# Fitting a minibinder to the helices of a zinc transporter

The target is a zinc transporter, or possibly one domain of it, from a Deltaproteobacteria bacterium.

Target sequence: MSDNAGGSHRHHHNHHHEHSHSHGEMSVRDKLEKLLDHWQHHNEDHAKSFEDWEKRAREEGLEDVARALAKAAELTREINAELSEALEKIKSK

The starting design is an 88-residue minibinder: SLISILRSIIKKMIKLIRILRSIIAALRRKKKADDDDDDDDDEEDDDDEEDGDDDDTGSVARAIVSAMAQDIDSLIKRLLQFILSFIS

A model of the two together, with the target as the first chain:
Amino acid sequence: MSDNAGGSHRHHHNHHHEHSHSHGEMSVRDKLEKLLDHWQHHNEDHAKSFEDWEKRAREEGLEDVARALAKAAELTREINAELSEALEKIKSK
Amino acid sequence: SLISILRSIIKKMIKLIRILRSIIAALRRKKKADDDDDDDDDEEDDDDEEDGDDDDTGSVARAIVSAMAQDIDSLIKRLLQFILSFIS
């Protein structure tokens, strides 16, 4: 009688199993938006790691490695800027 | 356009993967140079997997960089699949 599951906090997990008889499936566009946003956060962590390892490599005299790590951090920040542009395009479409 | 931005992201990710792989190679050369006195018949292979603990700074760095490269490669594949679905 009461098929009213809205009182449960299960939608809090925000990911659905293969029992997707309910209409919880995200569209391709929504999936891409979530994916890019998630990767942007991961890239922030990656940039910090590259900078930390750059410092360590320089302390050990590994200049070529340190330079490559600095370039990796710079590229990661550039990718994040383009991820932000892509997210705006997805929202406006 | 969105596709043009996604293609630019993919190009930068490929470049980033190449940089990460070059870091791994440089760290392997550093490990090999430390044994360089007698690296004349290194036989090839087992050196680098045997003792991850001994040179933990280089070994940990390689593991972290390799994991990041795999994550980026997976991202590129998913972006390419999305671009293909948009075109087709």

The site is a long, mostly helical surface. The binder's first helix runs along the target from I90 to L62, while its second follows the target's V28, W39, F50 and W53. All structures and changes in binding here are computed, not measured. Each design adds edits to the template, meaning the best design so far, and is compared with it.

## Along the first helix

What does I5R/L6K/A26G do to the starting template? Predicted binding is weaker. Binder R5 forms a salt bridge with target E85 but gives up the isoleucine's contacts with E82 and K89. Binder K6 and G26 lose faint nonpolar contacts, and the pose shifts. One new charge pair apparently cannot offset these changes.

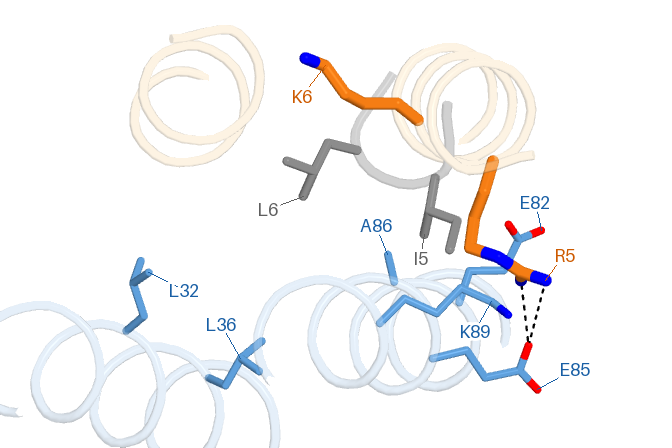
I5R and L6K near target L32, E82 and E85, with old side chains gray, new ones orange and target residues blue. The close-ups each come from a single predicted structure, whose polar contacts are dashed; the text follows the consensus of the predictions, so the two can differ.

How does K12Y/I23Y/L75V fare? Predicted affinity is much lower. Binder Y12 still lies against target L75, I79 and E82, but cannot make the lysine's salt bridge to E82, a plausible cost. Binder Y23 adds contact with target V65, and binder V75 stays on target W39.

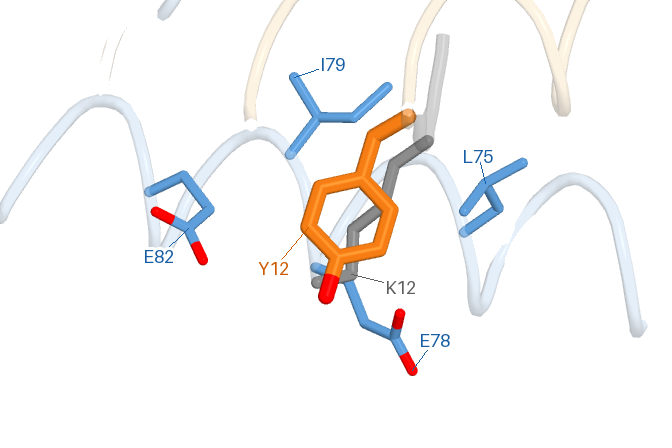
K12Y beside target L75, E78, I79 and E82.

And L6F/I9T/L27Q? The modelled interaction gets weaker. Binder F6 sits more fully against target L32, L36 and A86, while Q27 loses a slight touch on L62. Binder T9 gains a hydrogen bond to target E82 but loses the isoleucine's packing against E82 and L83, which may matter more.

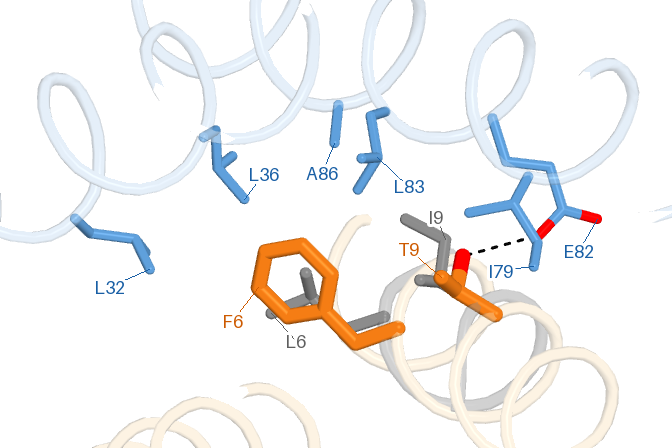
I9T and L6F among target L32, L36, E82 and L83.

## Around target W39 and E82

What comes of K15A/L79R/I83L? This combination is predicted to stabilize the complex, and it becomes the template. Binder A15 removes a positive charge close to target K71, though it only grazes target L75. Binder R79 and L83 both gain contact with target W39, whose broad ring suits a leucine or the long stem of an arginine. Reduced repulsion and better coverage could both contribute.

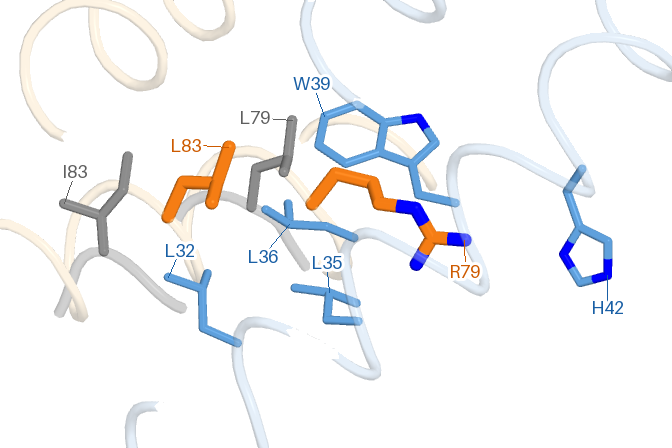
L79R and I83L near target L35, W39 and H42, with the old binder laid onto the new pose.

What happens with L2E/K12E? Predicted binding is far weaker, and the binder can no longer be placed reliably, so its new contacts are unknown. In the template, binder L2 covers target A86, K89 and I90, and K12 pairs with E82. Glutamates would probably suit neither the largely nonpolar first patch nor the acidic surroundings of the second.

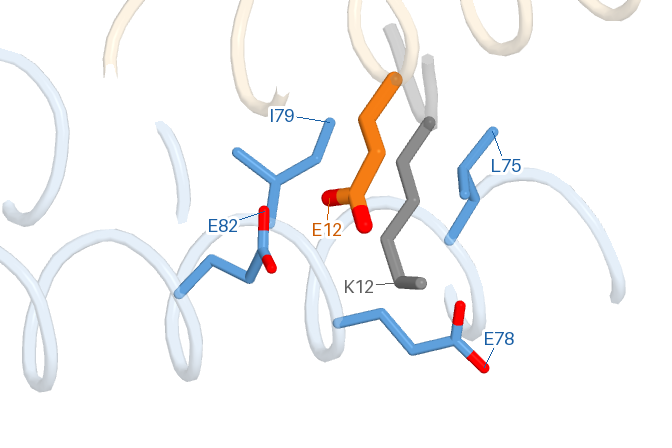
K12E with target L75, E78, I79 and E82.

## The two ends of the site

Does I23E/L27F change things? It is predicted to destabilize the complex. Binder E23 keeps target A68 but loses L69, and F27 lacks the leucine's contacts with target L62 and V65. This nonpolar stretch seems a poor home for a charge, although either edit could be responsible.

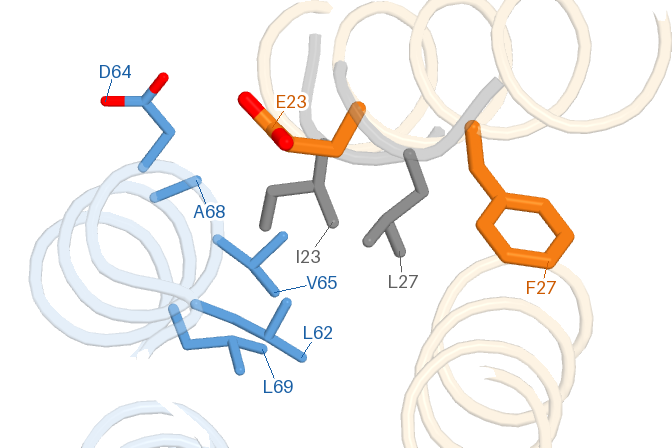
I23E and L27F facing target L62, V65, A68 and L69.

How about L6Y/T57N/A63Y? Predicted affinity is lower. Binder Y6 settles against target L32, but N57 loses target L62 and only brushes E60. Binder Y63 has no lasting contact where the alanine met target W53, so a larger side chain here brings no extra packing.

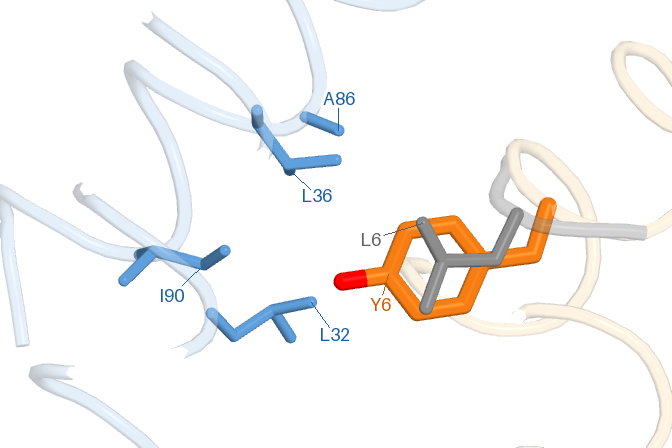
L6Y near target L32, L36, A86 and I90.

Where does R79L/F82E lead? To weaker predicted binding, with a shifted pose. Binder L79 keeps target W39 and adds L35, whereas E82 on the binder only skims the target's K31 and L35, where the phenylalanine rested. Trading that ring for a charge is a likely cost, so this design cannot tell us how much the arginine matters.

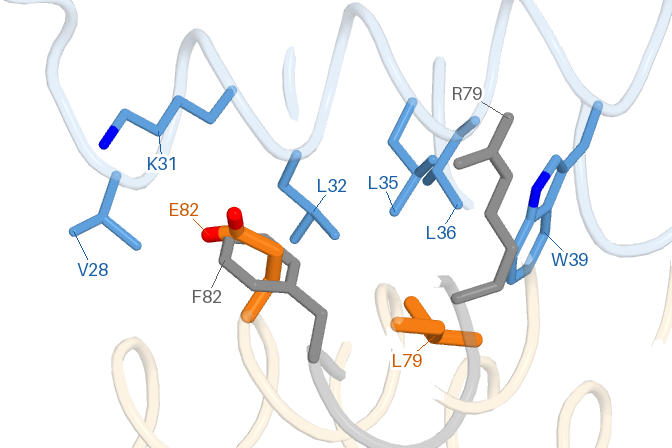
R79L and F82E near target K31, L35 and W39, with the old binder laid onto the new pose.

What is the effect of L6I/L27I? Predicted affinity is about the same, and the template stays. Binder I6 makes firmer contact with target L32, while I27 keeps V65 and lets go of L62. Both edits preserve size and nonpolar character, which may be why they are tolerated.

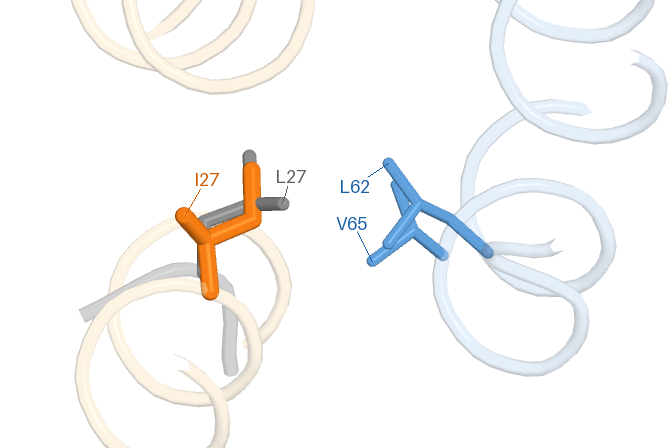
L27I beside target L62 and V65.

What follows from L2A/I9L/L27F? The modelled interaction gets much weaker. Binder A2 loses the leucine's hold on target A86, K89 and I90. Binder L9 exchanges target W39 for I79 and loses a backbone hydrogen bond to E82. Binder F27 keeps target L62 and V65 this time, so suspicion falls more on the other two edits.

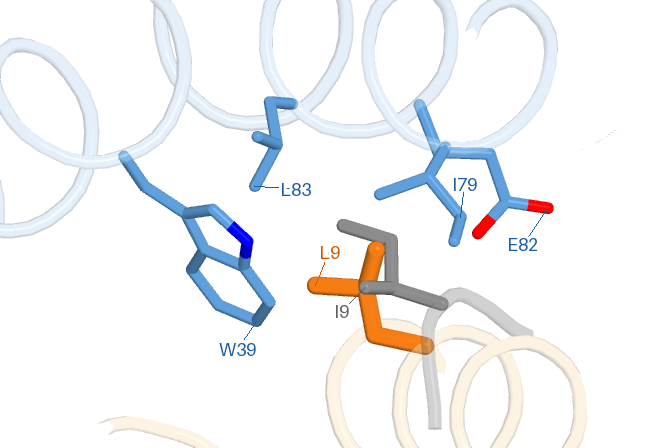
I9L among target W39, I79, E82 and L83.

## Around target W53 and L62

What does A26W/A67S bring? Predicted binding is essentially unchanged, and neither edit is kept. Binder W26 spreads over target L62, D64 and V65, and S67 adds a hydrogen bond to target W53. Meanwhile binder L27 loses target L62, so the tryptophan may partly replace packing that was already there.

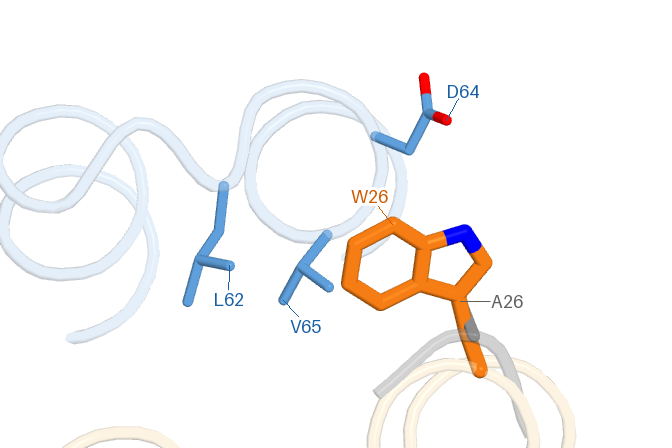
A26W beside target L62, D64 and V65.

And T57A/V60N? Predicted binding is stronger, making this the new template. The edited residues themselves lose contacts: binder A57 leaves target L62 and just grazes E60, and N60 leaves E60 altogether. Elsewhere, binder M13 gains target I79, I19 gains A72, and V65 gains W53, while some other contacts disappear. The helices may be seating differently, but the local contacts do not explain the gain.

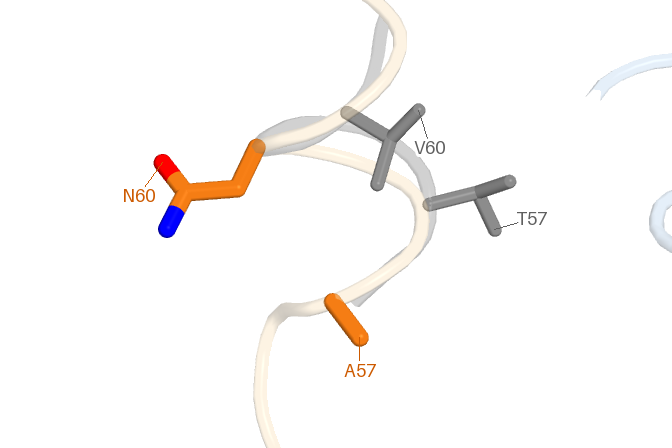
T57A and V60N, with the old binder laid onto the new pose and no target residue close enough to draw.

How does the template respond to I5V/I64P? Predicted affinity drops sharply. Binder V5 retains the isoleucine's partners, target E82, E85, A86 and K89. Binder P64, however, loses target W53 and only brushes E60. Proline lacks the backbone NH used in helical hydrogen bonds, making it the likelier cause, though it is not tested alone.

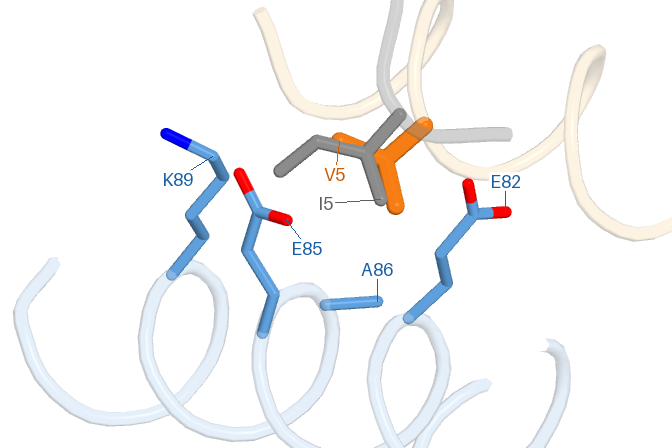
I5V against target E82, E85, A86 and K89.

## The middle of the first helix

What about I9L/A15I/R29Q? These edits are predicted to destabilize the complex greatly. Binder L9 adds target W39 and I79 but again loses the backbone hydrogen bond to E82. Binder I15 rests on target L75, and Q29 loses a faint contact with D64. Both designs containing I9L fare much worse, hinting that shape matters here, although other edits accompany it each time.

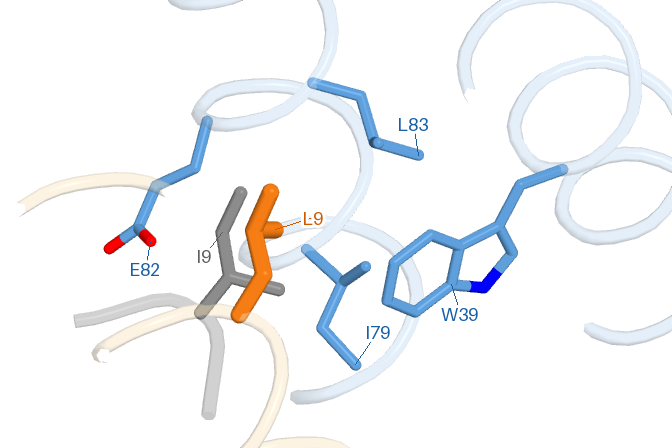
I9L near target W39, I79, E82 and L83.

Does M13Y/G52K make a difference? The modelled interaction barely changes, so the template stands. Binder Y13 keeps the methionine's contacts with target W39 and I79 and adds a hydrogen bond to N43, perhaps merely replacing one with water. Binder position 52, in a loop, makes no lasting target contact with either residue.

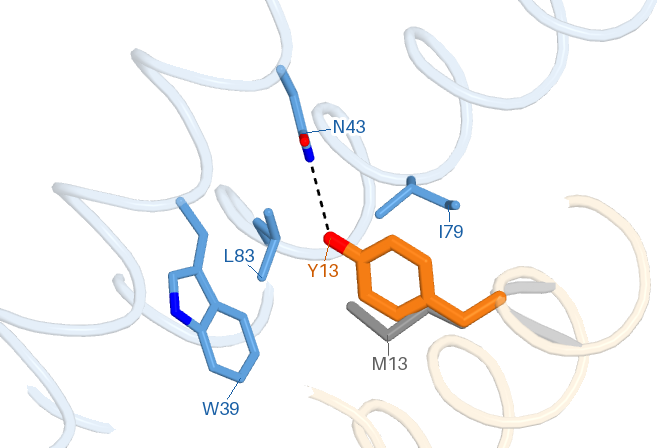
M13Y among target W39, N43, I79 and L83.

What happens with S8D/L20F? Predicted affinity holds roughly steady, and the edits are not carried forward. Binder D8 trades a hydrogen bond to target E82 for a like charge beside it. Binder F20 keeps target F50 and adds A72. The effects may cancel, or both may be small.

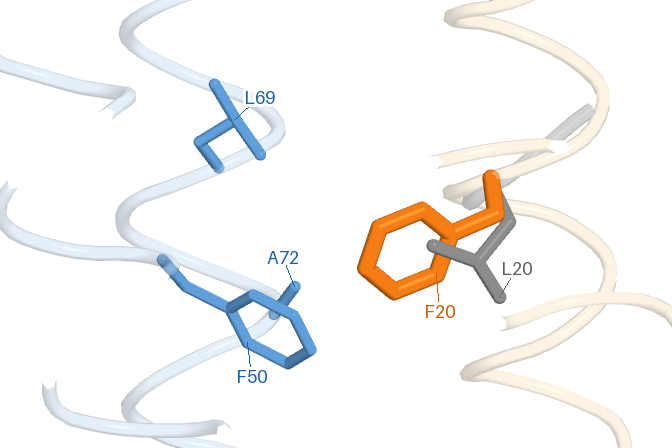
L20F beside target F50, L69 and A72.

## What this target wants

The best design carries K15A/T57A/V60N/L79R/I83L. Its predicted binding is far stronger than the starting design's, and its interface is modelled with confidence.

Final sequence: SLISILRSIIKKMIALIRILRSIIAALRRKKKADDDDDDDDDEEDDDDEEDGDDDDAGSNARAIVSAMAQDIDSLIKRRLQFLLSFIS

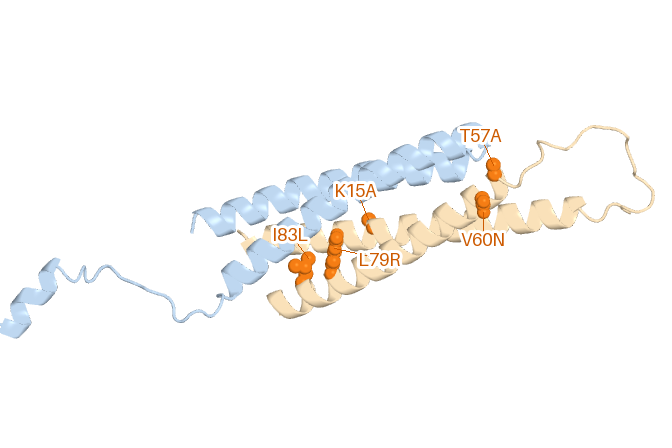
The final complex, with the target pale blue, the binder pale orange and side chains that differ from the start as orange spheres.

Because the edits come in groups, the lessons for single positions remain inferences. On the first helix, the predictions favor a nonpolar ridge: binder L2 and I5 around target A86, I9 against target L83, and L16, I19, L20 and I23 over target A72, A68, F50 and L69. They also favor a positive charge at binder position 12, paired with target E82, and a small neutral residue at 15, near target K71.

On the second helix, they favor covering the target's aromatic rings. Binder I64, V65 and M68 meet target W53, and binder I72 meets H46 and F50. Binder R79, F82 and L83 gather around target W39, with R79 also hydrogen bonding to target N43. Alanine and asparagine are favored together at binder positions 57 and 60, for unclear reasons.

The predictions argue against acidic residues at binder positions 2, 12, 23 and 82, against shrinking L2 or replacing I9, and against proline within the second helix. Larger aromatics at binder positions 13, 20 and 26 appear tolerated, but the designs carrying them show no clear gain in predicted affinity.